# A minibinder interface on a bacterial glucuronosyltransferase

The starting design is a 63-residue minibinder of helices and strands, modelled against a bacterial glucuronosyltransferase, or possibly one domain of it. All structures here are computed, and every effect on binding is a structure prediction model's judgment of the interface, not a measurement.

Target sequence: MIFVTVGAQMPFNRLIRAVDAWAGRTGRQDLFAQIGSGEYKPKHMKWTRFIKPGKFRQLFQDADAIVAHAGTGTILTALELGKPILVMPRRGDLQETRNDHQVATAKRFEEQGRVAVAYDEHSLILKLDELACLKPSNRIGTQASPELLERLRTFINSV

Starting binder: SIVYFQMTKKEIERLEKKFGPGWKKKLAEKFREAGFKAKKESEVIIDLIDPDGNEIDLFTDQN

This is the structural model for those sequences.
Amino acid sequence: MIFVTVGAQMPFNRLIRAVDAWAGRTGRQDLFAQIGSGEYKPKHMKWTRFIKPGKFRQLFQDADAIVAHAGTGTILTALELGKPILVMPRRGDLQETRNDHQVATAKRFEEQGRVAVAYDEHSLILKLDELACLKPSNRIGTQASPELLERLRTFINSV
Amino acid sequence: SIVYFQMTKKEIERLEKKFGPGWKKKLAEKFREAGFKAKKESEVIIDLIDPDGNEIDLFTDQN
């Protein structure tokens, strides 16, 4: 099963349409999409607008691969669970978000070799074909010690 | 080996209110005063190295 998510709030029709077209072309029946508030309704995959918080993590756990917007929380959840993830960042100049923060996020994870990134629909289709062949999970290891994380949290709150 | 640390929405809002549009630069300065190496990696990431040499990507935006 491929889990497709653009988050709960903003539309991302450019991603949803491209993945939907790919599903129709390939005949795949195993996609589930969270489309958020977008008006485009998929024709070749099951979909919902919103996912309850407890179910969201379960969908990641059940998925073989993730296709998503470049939200930091989405990326980190996939990496924690060792799920292959392909992202397309929202663009501010296309009014998909207020700024290019997702582009910056995607670039950083791509530089580190953590995430596959498609910056346009043509690249997304090519990388979807590659993603469909992946099986091994690549997990980020245990995060830093709880002590380091707590010191960072405390410091930020003391500023 | 890179530690990923996401600031909460409340932390972001508090620092924006306290320091205004330059809050990310101010936060980096505060980390440097505390002995970290800090540089702005992008509009959403401050890269930190703590005194023990741990590298941290600090995400300064919710997206």

The binder's helices and F5 wrap the target's C-terminal helix and tail, from L148 to V159. Its strands cross a second surface, where Y4 and F59 meet target F109 and several acidic side chains surround target R108. Its last few residues reach target T72, H101 and Q102.

Each variant is made from the running best, initially the starting design, and compared with it. Mutations always refer to the binder.

## The last strand and the edges of the interface

D57E+F59M+D61H changes an aspartate that bonds to target R108 and Q112, a phenylalanine lying against target T72 and F109, and an aspartate hydrogen-bonded to target H101. The predicted effect is negative. E57 and H61 keep their partners, while M59 trades F109 for target L76 and binder N63 loses a hydrogen bond to T72. The cost cannot be assigned to any one mutation.

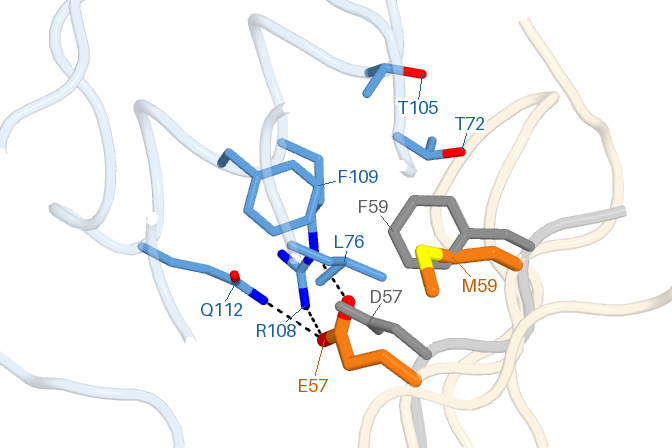
F59M and D57E near target T72, R108, F109 and Q112, with old side chains in gray, new ones in orange and target residues in blue. Dashes in these pictures mark polar contacts in a single prediction; the text counts only contacts that most of the models share.

F19A removes a first-helix ring that rests on target V159. The prediction is essentially unchanged, and the mutation is not kept. A19 makes no lasting contact, suggesting that this touch on the target's last residue contributes little.

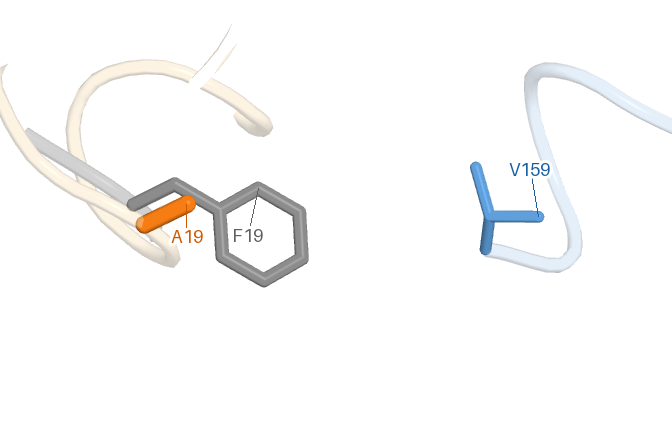
F19A beside target V159.

V44D puts a charge in place of a loop valine that sits against target H101 and A104. By the model, this variant is less likely to bind. D44 hydrogen-bonds to H101 but leaves A104, and binder E41 and F59 lose target R108 and T72, respectively. A carboxylate is costly to shield from water and probably suits this patch less than a small nonpolar group.

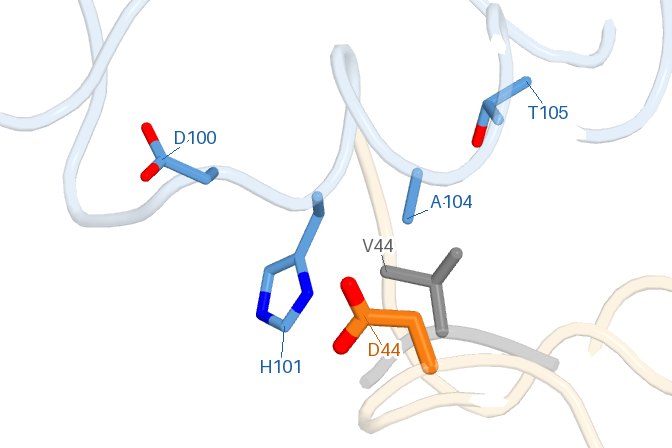
V44D with target D100, H101, A104 and T105.

S1D replaces the N-terminal serine, which only grazes target R114. It comes out level in the prediction and is set aside. D1 finds no steady partner, so the position is probably too peripheral for the charge to matter.

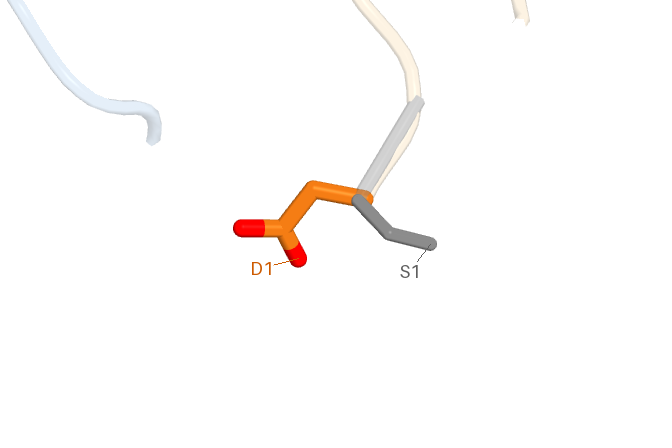
S1D, with no target residue close enough to draw.

## Around target H101 and R108

V44E+D61S alters the valine on target H101 and A104 and the aspartate that hydrogen-bonds to H101. The pair comes out behind in the prediction. E44 still reaches both residues, but S61 touches H101 without the hydrogen bond, and binder E41 loses its salt bridge to target R108. Either the lost bonds or a charge on the valine's patch could be responsible.

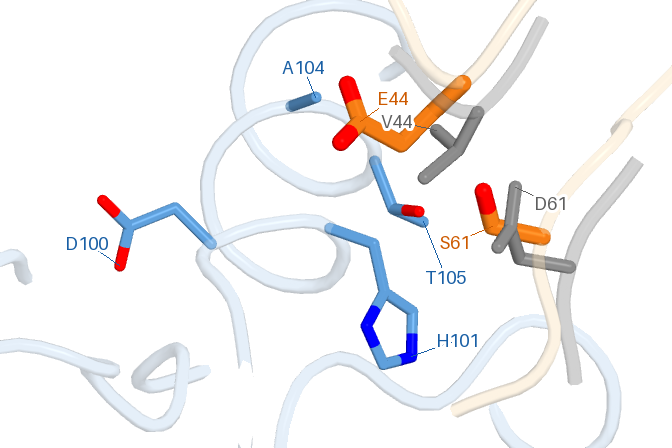
V44E and D61S near target H101, A104 and T105.

I2K+E55W replaces an isoleucine touching target Q112 and a glutamate paired with target R108. The model rates binding as less likely. K2 brings a positive charge near R108, W55 has no stable contact, and binder E41 also lets go of the arginine. Thinning the acidic cluster around R108 is a plausible cause.

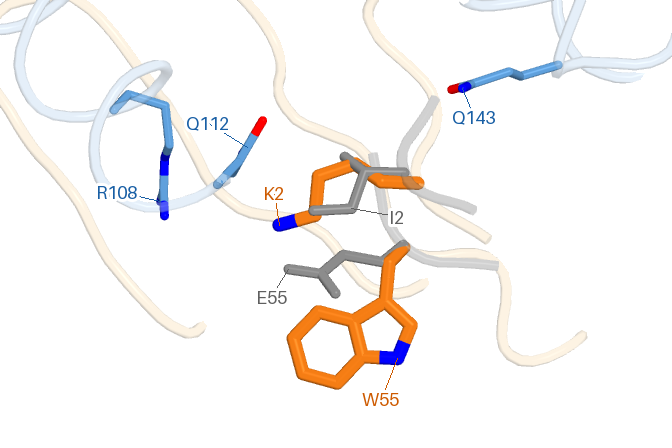
I2K and E55W near target R108, Q112 and Q143.

E41Q+V44I+D61P changes a glutamate lying between target R108, its salt-bridge partner, and the like-charged E111, along with the valine and aspartate at target H101. Together they have a negative predicted effect. I44 adds contact with target T105, but Q41 disengages, P61 cannot hydrogen-bond to H101, and binder N63 loses its backbone bond to target Q102. The added nonpolar contact apparently does not repay the polar losses.

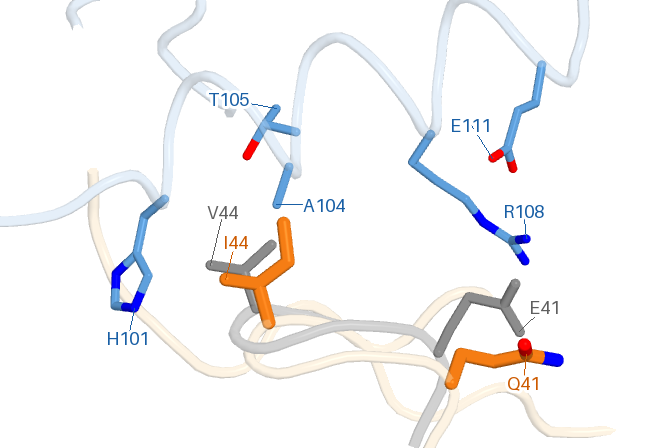
V44I and E41Q with target H101, A104, T105, R108 and E111.

## The strands over target F109 and T72

Y4M replaces a tyrosine that nestles among target L76, F109, Q112 and I140 and hydrogen-bonds to target Q112 and R114. Predicted binding falls behind. M4 touches L76, F109 and R114 but makes neither hydrogen bond, and binder E41 loses target R108. The site seems to reward tyrosine's combination of a broad ring and a polar tip.

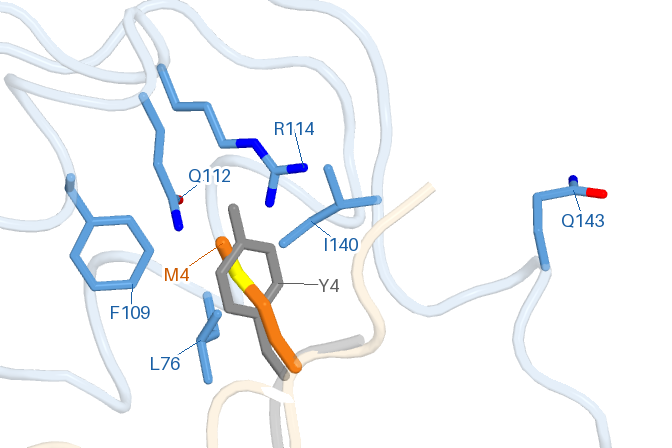
Y4M among target L76, F109, Q112, R114 and I140.

K18L+F59E changes a lysine bonded to the backbone of target V159 and the ring on target T72 and F109. This variant is much less likely to bind, by the model. L18 only brushes V159. E59 hydrogen-bonds to T72 and target H101 but abandons F109, and binder Y4 loses its bond to target R114. Placing a charge in a largely nonpolar site is a likely cost, though the lysine's loss may contribute.

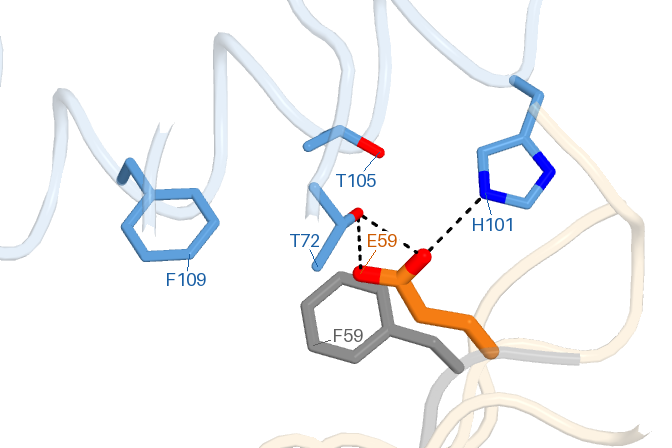
F59E with target T72, H101, T105 and F109.

E41A+F59V shortens the glutamate paired with target R108 and the same phenylalanine. The prediction puts it behind. A41 hardly reaches R108, V59 touches target T72 but not F109, and binder Y4 and N63 lose hydrogen bonds. Valine may be nonpolar enough but too short to span the site.

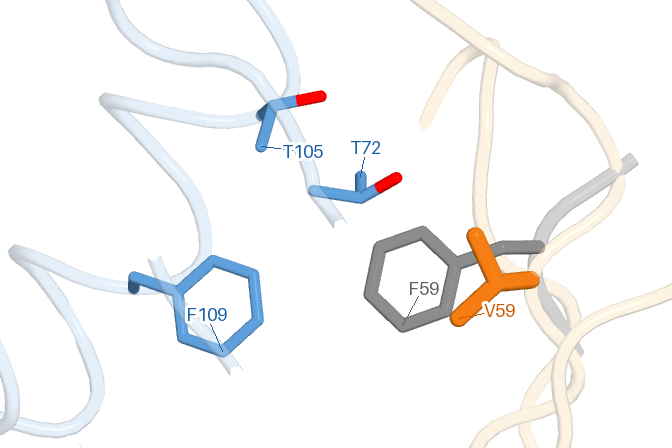
F59V near target T72, T105 and F109.

Q6M replaces a first-strand glutamine that only skims target T72 and R153. The predicted effect is positive, and this becomes the running best. M6 settles against target T72 and G73, its backbone hydrogen-bonds to R153, and binder I56 gains target L148. A flexible nonpolar chain probably covers the surface left open by the glycine better than an amide does.

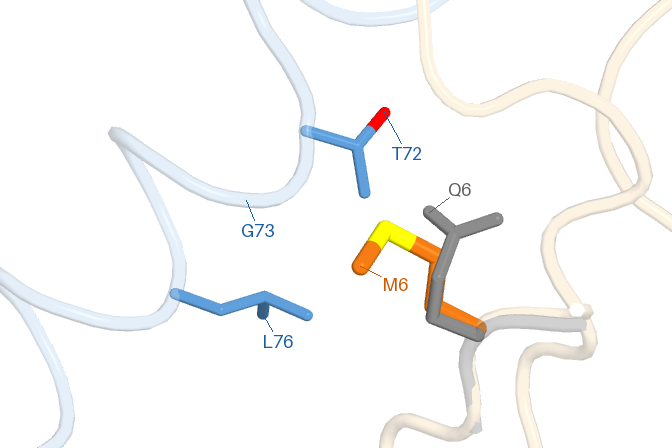
Q6M against target T72, G73 and L76.

M6Y+E43D+F59Y changes that methionine, a glutamate at the fringe of target H101, and the ring on target T72 and F109. It comes out far behind in the prediction. The binder is modelled in a different pose, with Y6 on target K46, Y59 on target F32, and D43 just reaching target T48, R49 and F50. The larger side chains may not fit together around T72, though the shift obscures each one's role.

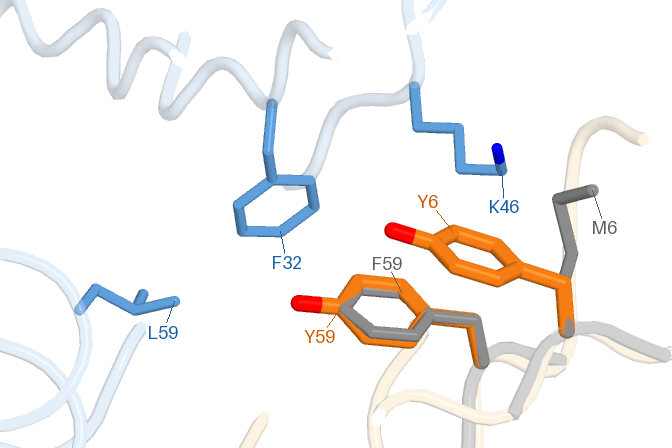
M6Y and F59Y near target F32, K46 and L59, with the old binder laid onto the new pose.

S1Q+I45Y changes the first residue, now without a steady contact, and a third-strand isoleucine resting on target R108. The model finds this variant more likely to bind, and both mutations carry forward. Q1 remains free, while Y45 lies against R108 and binder E43 gains target H101. An aromatic ring is a good partner for arginine's flat, charged end, making Y45 the likelier contributor. Binder E41's salt bridge and M6's backbone bond both disappear, so neither seems essential.

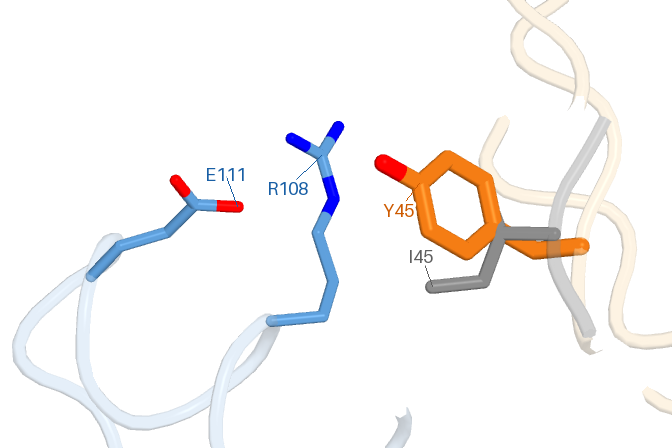
I45Y beside target R108 and E111.

I2R+F59M+D61E replaces the isoleucine on target Q112, the phenylalanine on target T72 and F109, and the aspartate bonded to target H101. It comes out ahead in the prediction and becomes the running best. M59 holds both T72 and F109, unlike in its earlier appearance. E61 touches H101 and bonds to T72 through its backbone, and binder N63 gains a bond to the backbone of target A70. A better-seated binder tail may explain the gain, since R2 shows only a like charge near target R108.

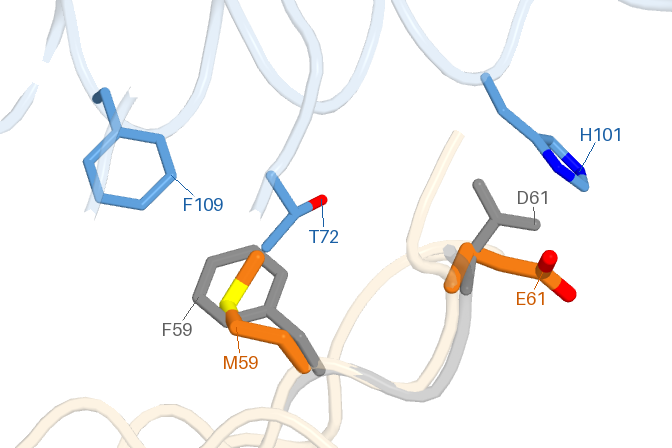
F59M and D61E with target T72, H101 and F109.

## The target's last helix and the binder's ends

E11D+V44G shortens a glutamate that engages target R153, I156 and N157 and removes the valine side chain on target H101 and A104. The predicted effect is strongly negative. D11 keeps the R153 salt bridge but loses N157, as does binder R14, and G44 makes no steady contact. Two separate parts of the interface appear to loosen at once.

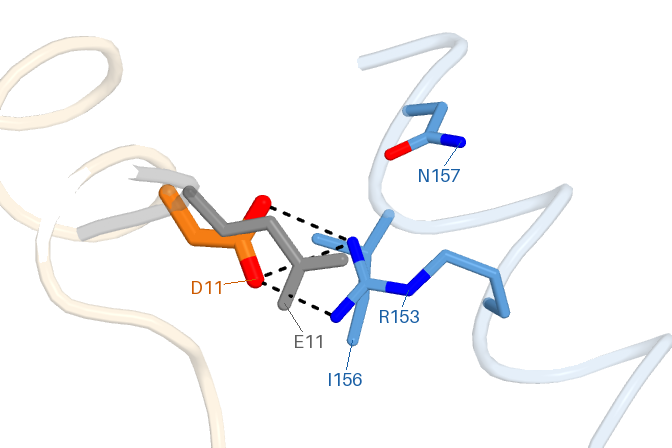
E11D near target R153, I156 and N157.

F31I+N63S changes a ring on target L152, F155 and I156 and the terminal asparagine, which hydrogen-bonds to target A70, T72, Q102 and T105. Binding becomes less likely, by the model. I31 keeps only F155, S63 makes just glancing contact, and binder E61 and Q62 lose their backbone bonds to T72. Both replacements seem too small for their sites.

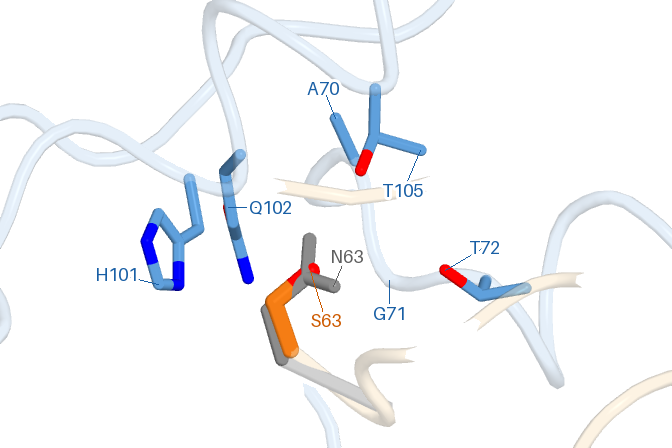
N63S among target A70, G71, T72, Q102 and T105.

D47F+D57E+M59F changes the aspartates that form salt bridges with target R108 and the methionine on target T72 and F109. The variant trails by a wide margin in the prediction. E57 and F59 keep their predecessors' contacts, whereas F47 has no steady partner. Losing the D47 salt bridge is the most visible explanation, although D57E and M59F may share the cost.

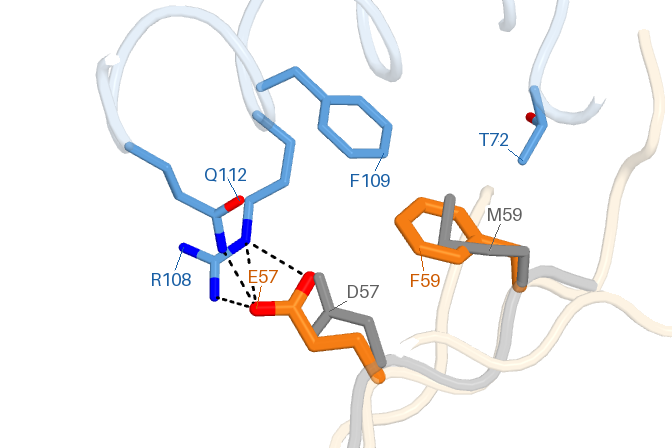
M59F and D57E with target T72, R108, F109 and Q112.

R2Q+V3A+R14L replaces the arginine near target R108, a valine on target L148, and an arginine bonded to the backbone of target I156, N157 and V159. The predicted effect is negative. Q2 removes the like-charge pairing, A3 shifts to target A144, binder N54 leaves L148, and L14 loses touch with the target. Arginine suits the exposed carbonyls at a helix's end, so losing R14 may outweigh any electrostatic relief.

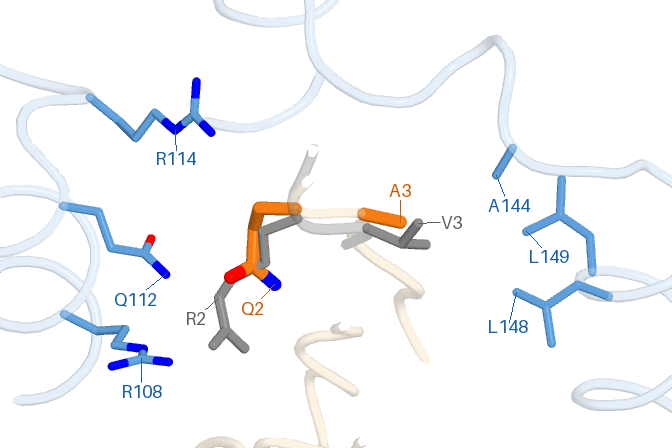
R2Q and V3A near target R108, Q112, A144 and L148.

## The final interface

The best design overall carries S1Q+I2R+Q6M+I45Y+F59M+D61E. It comes out far ahead of the starting design in predicted binding, with a confidently modelled interface.

Final binder: QRVYFMMTKKEIERLEKKFGPGWKKKLAEKFREAGFKAKKESEVYIDLIDPDGNEIDLMTEQN

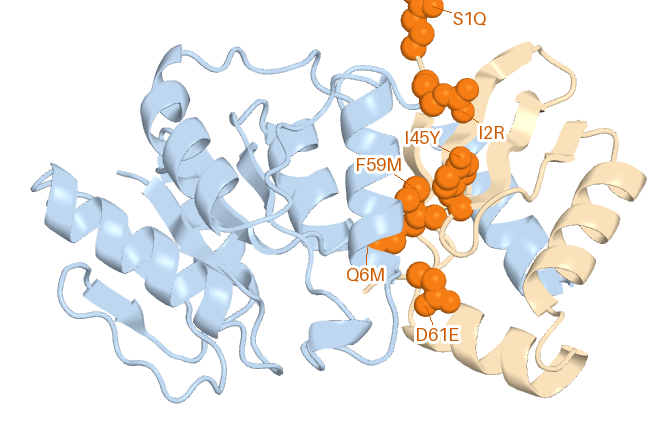
The final complex, with the target in pale blue, the binder in pale orange and side chains that differ from the start as orange spheres.

## What the target wants from a binder

On the target's C-terminal helix, the predictions favor large nonpolar side chains, with binder F5 and F31 covering L152 and I156. Long polar residues, binder E11 and R14, hold the helix's end. Binder positions 1 and 19 appear tolerant.

Around target T72 and F109, they favor tyrosine at binder position 4, methionine at 6, and a nonpolar residue at 59 that reaches both T72 and F109. Of these preferences, Y4 and M6 rest on single mutations. At target R108, the favored arrangement is aspartates at binder positions 47 and 57, with Y45 lying against the arginine and hydrogen-bonding to it. Near target H101, it is valine at 44 and a tail seated by E61 and N63.

The predictions argue against a charge at binder position 44 and, on the weaker evidence of combined mutations, against a charged or short residue at 59, tyrosines at both 6 and 59, aromatics in place of D47 or E55, and shorter side chains at 11, 14, 31 or 63.